# Side-chain replacements in a minibinder against an Acidilobus CBS-domain protein

The binder covers a mostly helical surface on a putative signal-transduction protein with CBS domains from Acidilobus. Aliphatic and aromatic side chains line this patch, interspersed with serines, threonines and a few charged residues.

Target sequence: MSSLSVWTSKVGDVARKNVVSATADATLAEAARLMYTKGTGSVVVVSPEGKVIGIFTERDLSRVVADRVSYDSKLGDLMTKDPVTIRDDEPITKAVELLSTRKIRHLPVVDREGKLVGIITARDIVDITERYLASTGFVSE

The binder is an 81-residue helical protein that meets the target with its first two helices.

Starting binder sequence: SLLKMARKLRNMVIALQRELSAMGPGENMKRQRKIRIEIKILKIAIRILLSILYREWAENGEHPTEEEKAIIAAINELLAQ

The predicted pose of the binder on its target:
Amino acid sequence: MSSLSVWTSKVGDVARKNVVSATADATLAEAARLMYTKGTGSVVVVSPEGKVIGIFTERDLSRVVADRVSYDSKLGDLMTKDPVTIRDDEPITKAVELLSTRKIRHLPVVDREGKLVGIITARDIVDITERYLASTGFVSE
Amino acid sequence: SLLKMARKLRNMVIALQRELSAMGPGENMKRQRKIRIEIKILKIAIRILLSILYREWAENGEHPTEEEKAIIAAINELLAQ
């Protein structure tokens, strides 16, 4: 119906639910293995209660390799602490705004208690854009 | 390709801008507000697409062709408005 309906859907409706996560006690080696085997550019770091406390991204991985950090080092010491997050009941337009203005590529999605329930990425915006273009009937190429 | 997507979005923004300029003050106020919101969203989406594209080019040691540079220049002109 409305061309805006794709953009006003809730983040929770489009975010990836099986988000890759670890605790602060996970090692760099374990984080890197998760990123490789799960095919993800990030690992969300959670407390024992499942609340988001950090994020470790491919950019962080590049940094720790450059700094020759021990593979046994803990994510709690390597992660970006208190990352930008978004609530699952917020519109996708807010996610797009945050990804752009905060210059981040990985945005953990949380519930009202701050517990990790998903992730949305810059590449998900590409997928949403494709659905938007299809929904408008705009002929392209 | 991400650049083709960004170009499509640019063309849509131009079409929406033309629709908006064809309306008089107070005409179809709901539609005008909706168009303005959509333009903002599309410009942000374009910026994200270009950001991903530049990263991919850097990772692969690639550089834009002259045709691609021209397309990017047209997109950046729109974004600078």
């Amino acid at each position: 119906m409305s061309s805006l309906s794709v953009w006003t859907s809730k983040v929770g409706d489009v975010a990836r639910k099986n988000v890759v996560s670890a605790t602060a006690d996970a090692t760099l080696a374990e984080a890197a293995r998760l990123m490789y085997t799960k095919g993800t550019g990030s690992v969300v770091v959670v407390s024992p209660e499942g609340k988001v406390i950090g994020i470790f991204t491919e950019r962080d991985l590049s940094r720790v390799v450059a700094d020759r950090v021990s593979y046994d080092s803990k994510l709690g010491d390597l992660m970006t602490k208190d990352p930008v997050t978004i609530r699952d009941d917020e519109p996708i337009t807010k996610a797009v705004e945050l990804l752009s203005t905060r210059k981040i590529r990985h945005l953990p999605v949380v519930d009202r208690e701050g517990k990790l329930v998903g992730i949305i990425t810059a590449r998900d915006i590409v997928d949403i854009t494709e659905r938007y273009l299809a929904s408008t009937g705009f002929v392209s190429e | 390709s991400l650049l083709k997507m960004a170009r499509k979005l640019r063309n849509m923004v131009i079409a929406l801008q033309r629709e908006l300029s064809a309306m008089g003050p107070g005409e179809n106020m709901k539609r005008q507000r909706k168009i303005r919101i959509e333009i903002k969203i599309l410009k942000i989406a374009i910026r994200i697409l270009l950001s991903i594209l530049y990263r991919e080019w850097a990772e692969n040691g690639e550089h834009p062709t002259e045709e691609e540079k021209a397309i990017i220049a047209a997109i950046n002109e729109l974004l600078a408005q």

All the structures and binding effects described here are computed, and none has been measured. Each design is built on the best one so far, the incumbent, and compared with it. Replacements are always in the binder.

## Design 1: Asn11→Trp and Glu56→Arg

Asn11, in helix 1, rests against target Phe138, while Glu56, in helix 2, forms a salt bridge with target Arg123. Replacing both is predicted to be neutral, and the starting design remains the incumbent. Neither new side chain keeps a steady hold on the target, and the bridge from binder Arg55 to target Glu58 also disappears. These peripheral contacts seem dispensable in this setting.

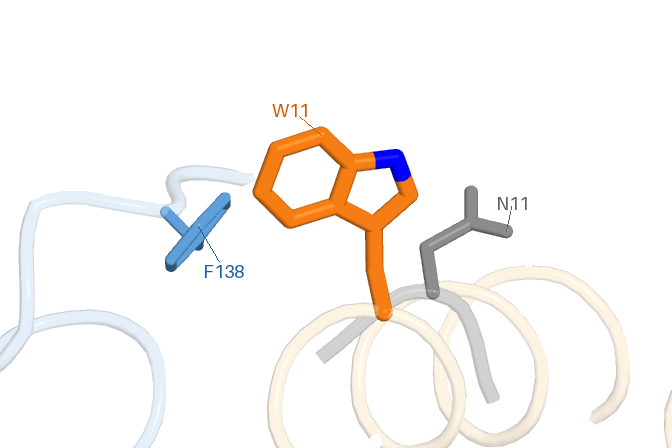
Asn11→Trp beside target Phe138, with the old side chain in gray, the new one in orange and the target in blue. These views use one predicted model apiece and draw its polar contacts as dashes; the text goes by what most predictions agree on, which may be fewer bonds.

## Design 2: Asn76→Glu

Asn76 lies in helix 3 and has no stable contact with the target. The calculation shows no preference, so the incumbent stays. Glutamate makes no lasting contact either, and its charge is probably too remote to matter.

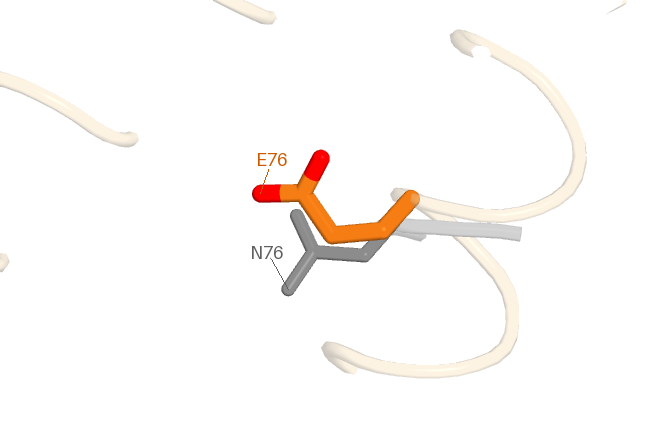
Asn76→Glu, with no target residue near enough to be drawn.

## Design 3: Met5→Glu and Leu9→Phe

These residues sit a turn apart in helix 1, Met5 against target Val126, Thr129 and Glu130, and Leu9 against Thr129, Tyr132 and Leu133. The pair is disfavored by the calculation and is dropped. The binder can no longer be placed with confidence. A carboxylate near target Glu130 could be repelled, or the ring could crowd the target helix, but the two effects cannot be separated.

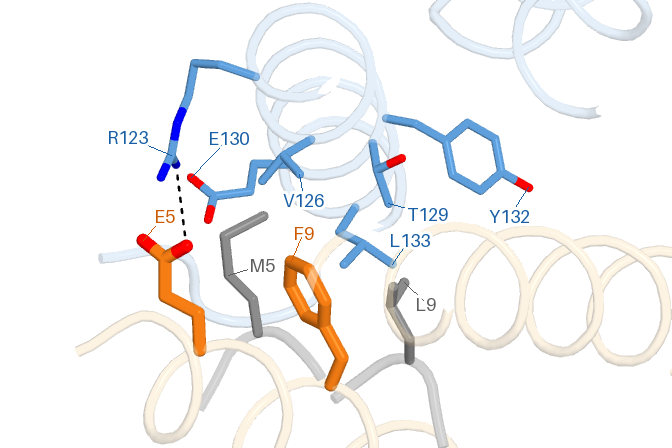
Met5→Glu and Leu9→Phe with target Val126, Thr129, Glu130, Tyr132 and Leu133.

## Design 4: Ile37→Trp

Ile37, in helix 2, leans on target Leu4. The modelled interface neither improves nor deteriorates, and isoleucine is retained. The indole lies against target Thr93 instead, apparently trading one contact for another of similar worth.

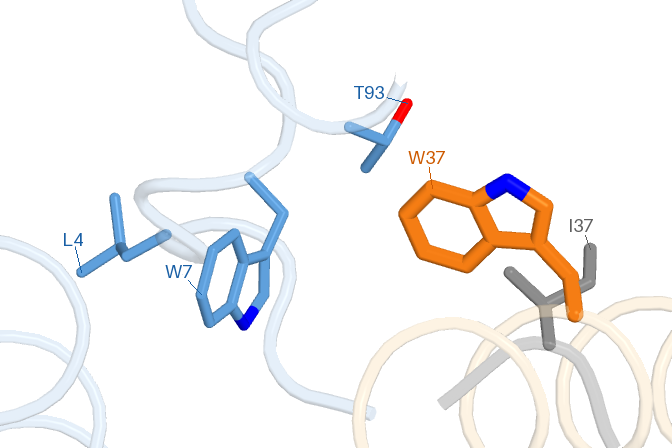
Ile37→Trp with target Leu4, Trp7 and Thr93.

## Design 5: Lys34→Tyr and Arg55→Gln

Near one end of helix 2, Lys34 touches target Leu4. Near the other, Arg55 pairs with target Glu58 but also lies against the like-charged Arg105. By the score this design is level with the incumbent, which stays. Tyrosine keeps the Leu4 contact, glutamine hydrogen-bonds to Arg105, and binder Leu9 loses touch with target Tyr132. Relief of repulsion may roughly offset the lost salt bridge.

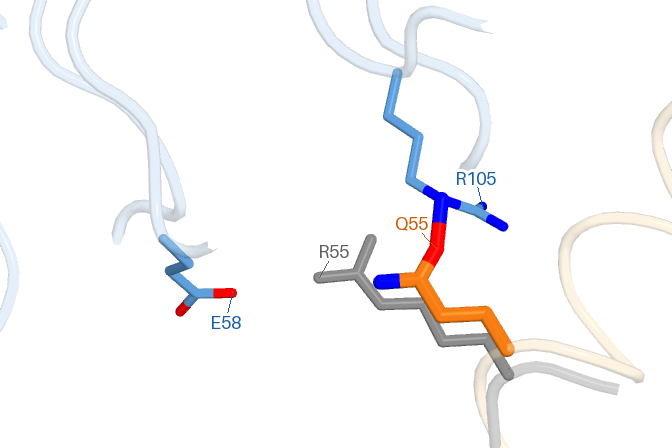
Arg55→Gln with target Glu58 and Arg105.

## Design 6: Leu42→Met and Glu56→Gln

Leu42, midway along helix 2, contacts target Tyr132, and Glu56 pairs with target Arg123. Together the replacements are predicted to be deleterious, and neither is kept. No reliable binding geometry emerges. Since design 1 gives up the same salt bridge without penalty, suspicion falls on the more flexible methionine, although it is not tested alone.

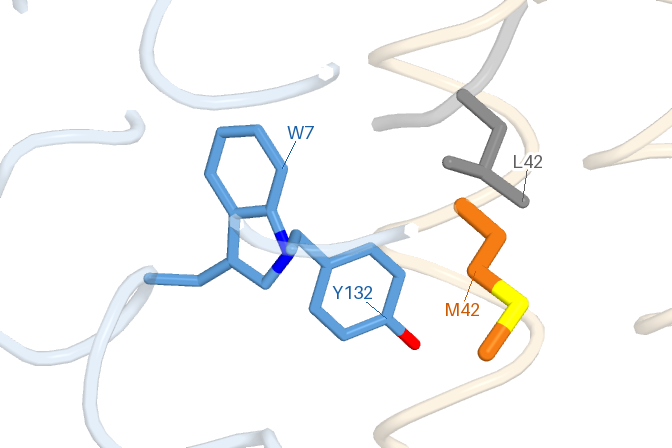
Leu42→Met with target Trp7 and Tyr132.

## Design 7: Leu42→Phe

Here the leucine against target Tyr132 becomes aromatic. The predicted effect is neutral, leaving the incumbent in place. Phenylalanine still meets Tyr132, while helix 1 rearranges its contacts: binder Met5 and Lys8 gain target Phe138 but lose Val126 and Leu133, respectively, and binder Leu9 loses Tyr132. The ring seems to be accommodated without net gain.

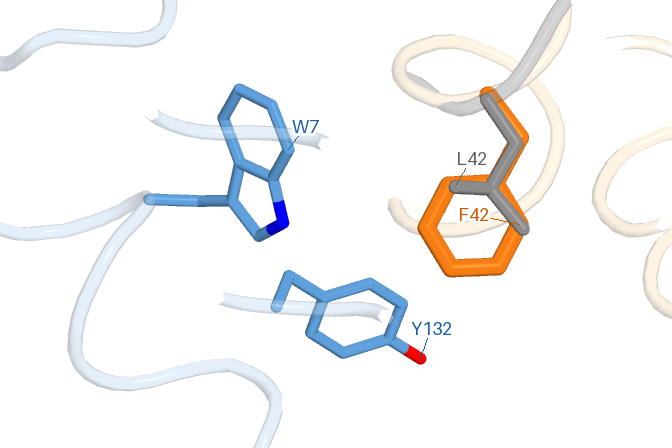
Leu42→Phe with target Trp7 and Tyr132.

## Design 8: Lys8→Ala

Lys8 reaches from helix 1 to target Leu133 and Ser140. The alanine design is inferior by the score and is set aside. Its position on the target is uncertain, so any explanation is tentative, but in this background the long lysine side chain may help seat helix 1.

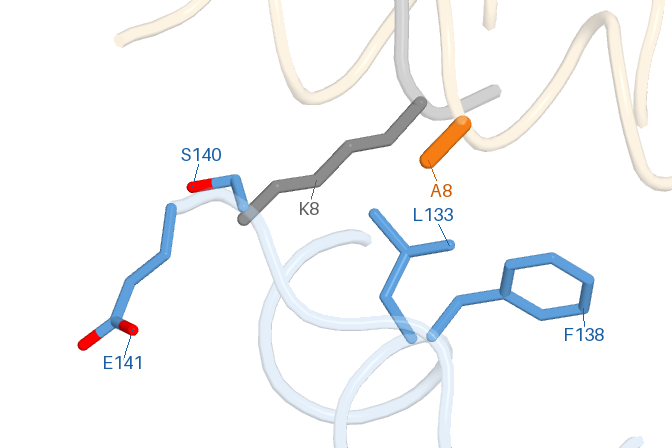
Lys8→Ala with target Leu133, Phe138, Ser140 and Glu141.

## Design 9: Ile41→Lys

Ile41, in helix 2, nestles against target Trp7 and Thr93. The calculation disfavors lysine, so isoleucine stays. There is no dependable model of the complex, but a plausible cost is stripping water from a charged group to fit it into a largely nonpolar site.

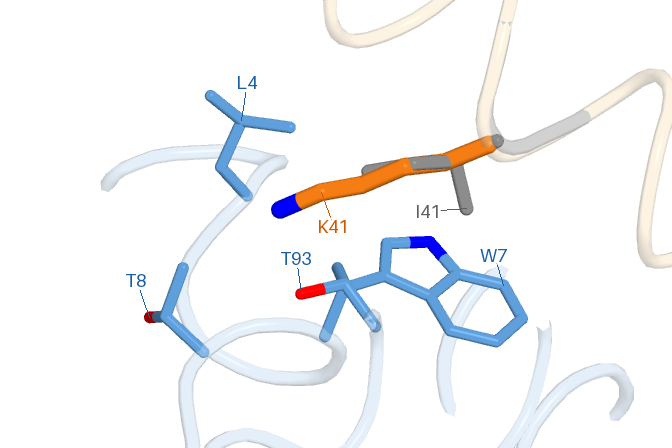
Ile41→Lys, with the variant laid onto the earlier design's pose, near target Leu4, Trp7, Thr8 and Thr93.

## Design 10: Met12→Arg

Met12, in helix 1, sits among target Tyr132, Thr136 and Phe138. The modelled interface improves, and this design becomes the incumbent. Arginine preserves the packing against Tyr132 and Phe138 and adds hydrogen bonds to target Ser3 and Tyr132. Elsewhere, binder Leu42 gains target Trp7, while the Ile48 contact with target Ser100 and the Arg55 bridge to target Glu58 lapse. Arginine probably suits this mixed site because its aliphatic stem stands in for methionine while its guanidinium reaches polar partners.

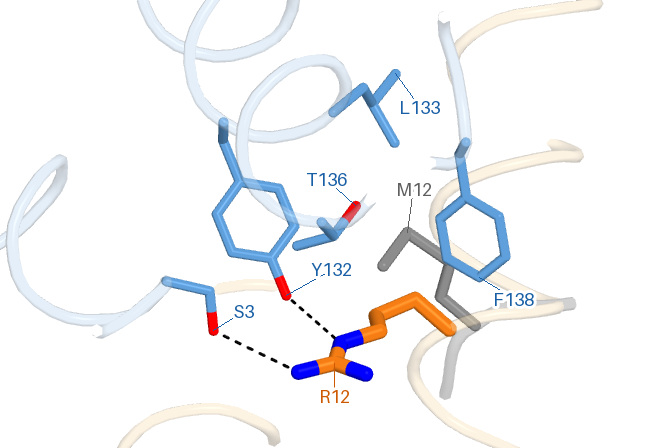
Met12→Arg with target Ser3, Tyr132, Leu133, Thr136 and Phe138.

## Design 11: Ala45→Gly

The methyl group of Ala45, in helix 2, only grazes target Trp7, Ile125 and Thr129. Its removal is predicted to be strongly deleterious, and alanine is kept. The glycine design finds no well-defined placement. Such light contacts hardly explain so large an effect; glycine may destabilize the helix or leave a cavity at the center of the interface.

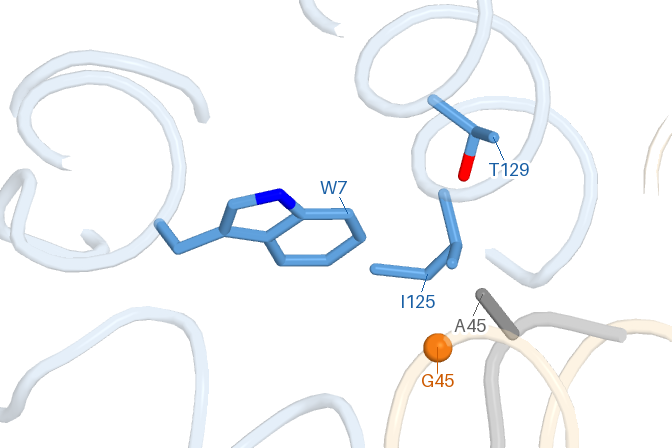
Ala45→Gly with target Trp7, Ile125 and Thr129.

## Design 12: Leu2→Phe

Leu2, at the start of helix 1, lies on target Val126. Phenylalanine is inferior by the score and is not carried forward. It still touches Val126, and binder Arg12 and Ile48 pick up target Thr136 and Val96, respectively. However, Arg12 loses its hydrogen bond to target Ser3, Leu42 leaves target Trp7, and Glu56 parts from target Arg123. The scattered changes suggest that the ring nudges the whole binder.

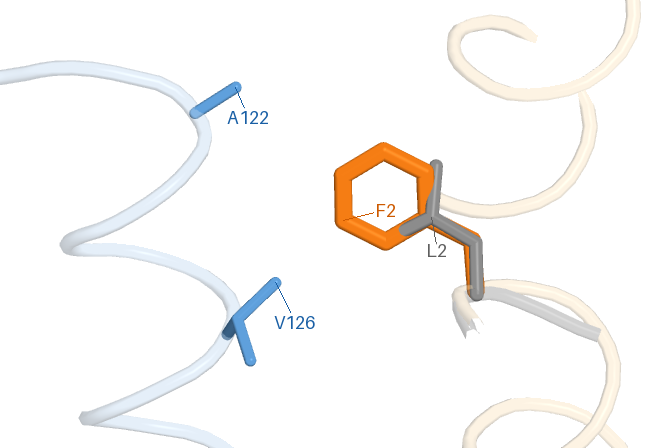
Leu2→Phe, with the old binder laid onto the new pose, near target Ala122 and Val126.

## Design 13: Ile44→Gly

Ile44 projects from helix 2 onto target Val96. Glycine is strongly favored by the calculation and joins Arg12 in the new incumbent. It merely brushes target Val96 and Ser100, but binder Ile48, a turn along, gains packing against Val96, Leu99 and Ser100. This comes despite the loss of the Arg12 hydrogen bond to target Ser3 and a salt bridge from binder Lys40 to target Glu97. The likely reading is that the branched side chain holds the helix off the surface, and that closer seating outweighs glycine's usual cost in a helix.

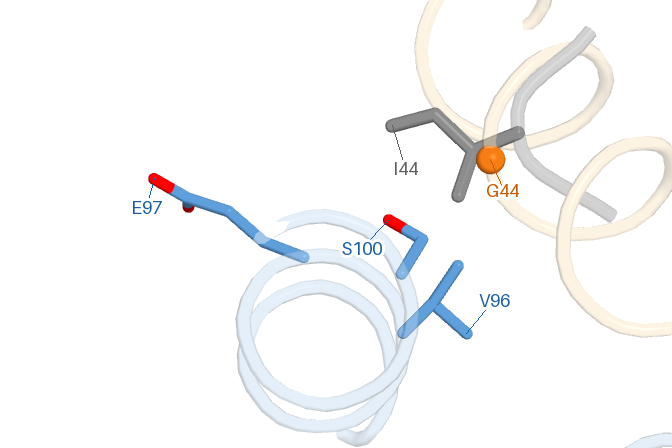
Ile44→Gly with target Val96, Glu97 and Ser100.

## Design 14: Lys8→Ala and Ile52→Glu

In the incumbent, Lys8 touches target Leu133, and Ile52, in helix 2, touches target Ala122 and Arg123. The combination is predicted to be beneficial, and both replacements enter the incumbent. Glu52 keeps the Ala122 contact and forms a salt bridge with target Arg105. Ala8 still meets Leu133, which binder Met5 now reaches too. The charge pair is an attractive explanation, given that alanine alone is disfavored in design 8, but the background has changed and neither replacement is isolated here.

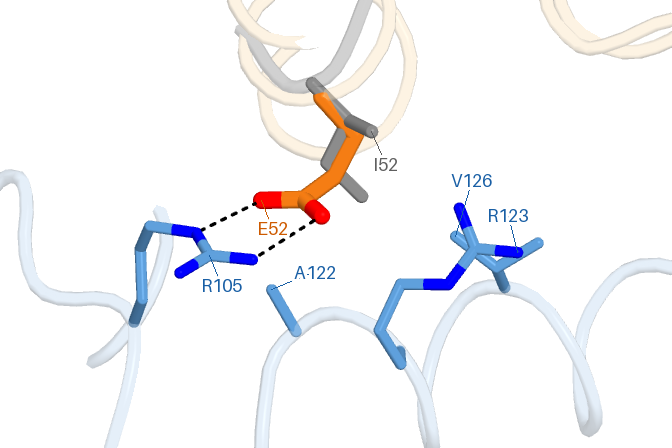
Ile52→Glu with target Arg105, Ala122, Arg123 and Val126.

## Design 15: Lys34→Glu

This replacement reverses the charge of the side chain lying against target Leu4. The two designs are about equal by the score, and lysine stays. Glutamate makes the same contact, which suggests that Leu4 needs only some hydrocarbon to lean on, as tyrosine also provides in design 5.

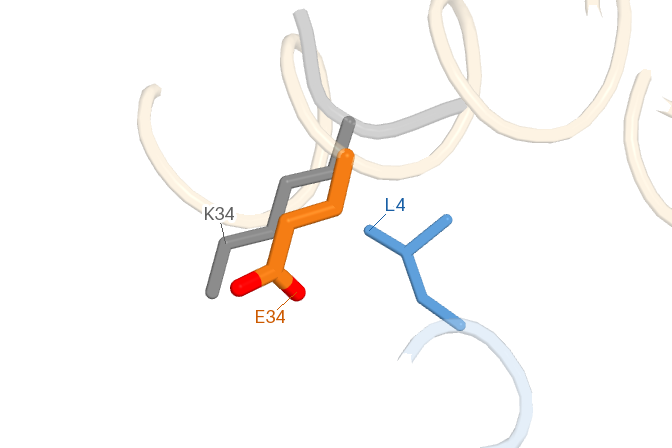
Lys34→Glu beside target Leu4.

## Design 16: Ile37→Ala

By now Ile37 makes only glancing contact with target Leu4. Shortening it is predicted to be neutral, and the incumbent is unchanged. Alanine has no persistent partner on the target. With both tryptophan and alanine tolerated, this position appears to contribute little.

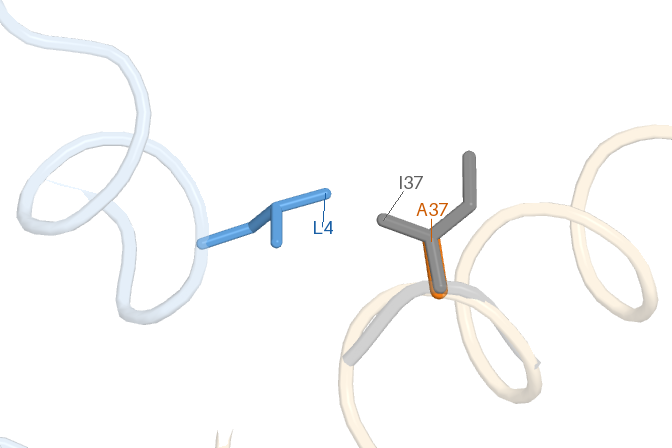
Ile37→Ala beside target Leu4.

## Design 17: Met5→Arg and Gly44→Met

Met5 spans target Val126, Thr129, Glu130 and Leu133, while Gly44 skims target Val96 and Ser100. The modelled interface deteriorates sharply, and the pair is rejected. Arg5 forms a salt bridge with Glu130 but abandons the other partners, and Met44 presses on Val96. Binder Ala8 loses target Leu133, and both Leu9 and Arg12 lose their packing against target Tyr132. Poorer nonpolar coverage at position 5 and renewed bulk at 44 could each contribute.

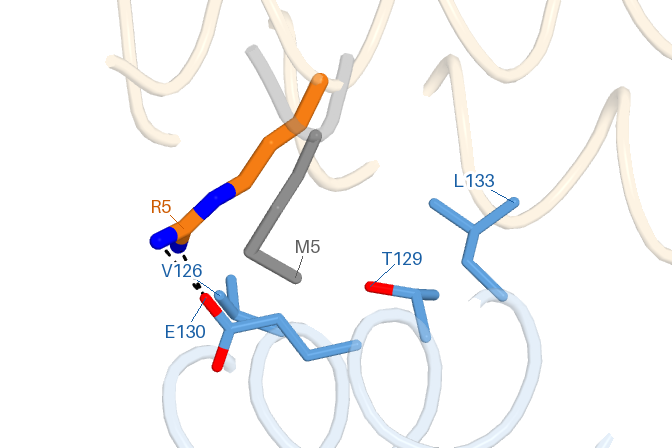
Met5→Arg with target Val126, Thr129, Glu130 and Leu133.

## Design 18: Arg7→Met and Leu9→Phe

In helix 1, Arg7 scarcely reaches target Glu141, whereas Leu9 sits against target Thr129, Tyr132 and Leu133. This design is far inferior by the score, so the incumbent stands. Met7 has no steady contact, and Phe9 keeps the leucine's partners. However, binder Arg12 loses both its hydrogen bond and its packing with Tyr132, and Leu42 loses target Trp7. The ring may be displacing its neighbors, which would also fit design 3, though in both cases another replacement accompanies it.

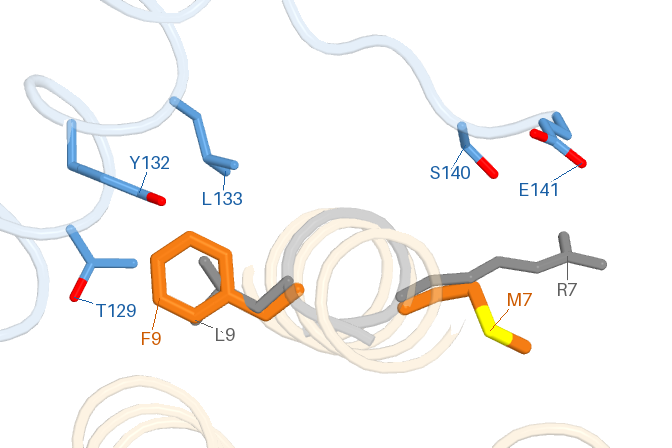
Arg7→Met and Leu9→Phe with target Thr129, Tyr132, Leu133, Ser140 and Glu141.

## Design 19: Leu9→Ile and Leu49→Ile

Leu9 contacts target Thr129, Tyr132 and Leu133, and Leu49, in helix 2, contacts target Val126. The calculation is indifferent to the pair, and the leucines remain. Ile9 holds Thr129 and Leu133 without Tyr132, while Ile49 switches to Thr129. Altered branching seems tolerable when size and hydrophobicity are conserved.

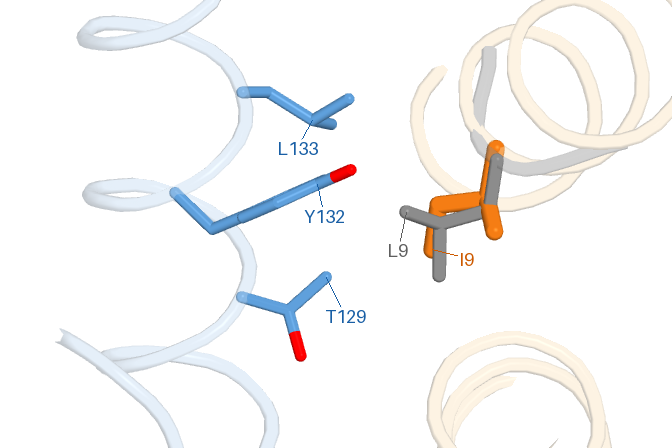
Leu9→Ile with target Thr129, Tyr132 and Leu133.

## The best design: Lys8→Ala, Met12→Arg, Ile44→Gly and Ile52→Glu

Design 14 is the best of the series. It is far superior to the start by the score, and its interface is predicted with confidence.

Final binder sequence: SLLKMARALRNRVIALQRELSAMGPGENMKRQRKIRIEIKILKGAIRILLSELYREWAENGEHPTEEEKAIIAAINELLAQ

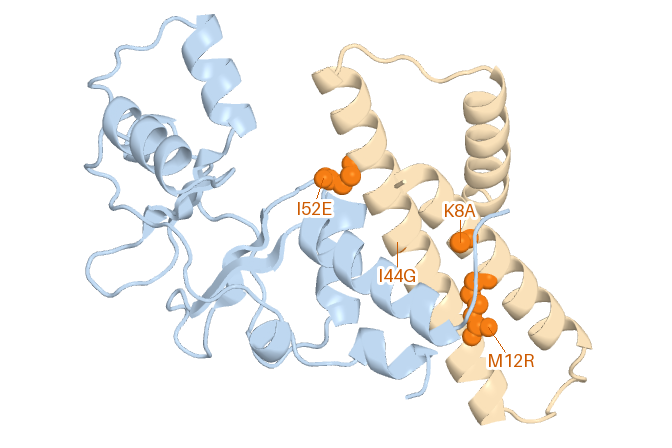
The whole final complex, with the target in pale blue, the binder in pale orange and the side chains that differ from the start as orange spheres.

## What this target wants from a binder

The predictions favor a closely fitted nonpolar core. From helix 1, Leu2, Met5 and Leu9 cover the target helix between Val126 and Leu133. From helix 2, Ile41 and Leu42 meet target Trp7, Ile48 lies among target Val96, Leu99 and Ile125, and Leu49 touches target Val126. The small residues are not interchangeable: glycine is preferred at binder position 44, but alanine at 45.

Around that core, the calculation favors polar groups with matching partners. In the final model, binder Arg12 and Glu38 both hydrogen-bond to target Ser3 and Tyr132, although Glu38 is never varied. Binder Glu52, favored together with Ala8, pairs with target Arg105. The bridge from Glu56 to target Arg123 looks less important, and binder positions 11, 34, 37 and 76 tolerate the replacements tried.

The predictions argue against lysine at binder position 41, phenylalanine at 2, glycine at 45 and bulk at 44. Less certainly, because the evidence comes from paired replacements, they also argue against charge at position 5 and an aromatic ring at 9.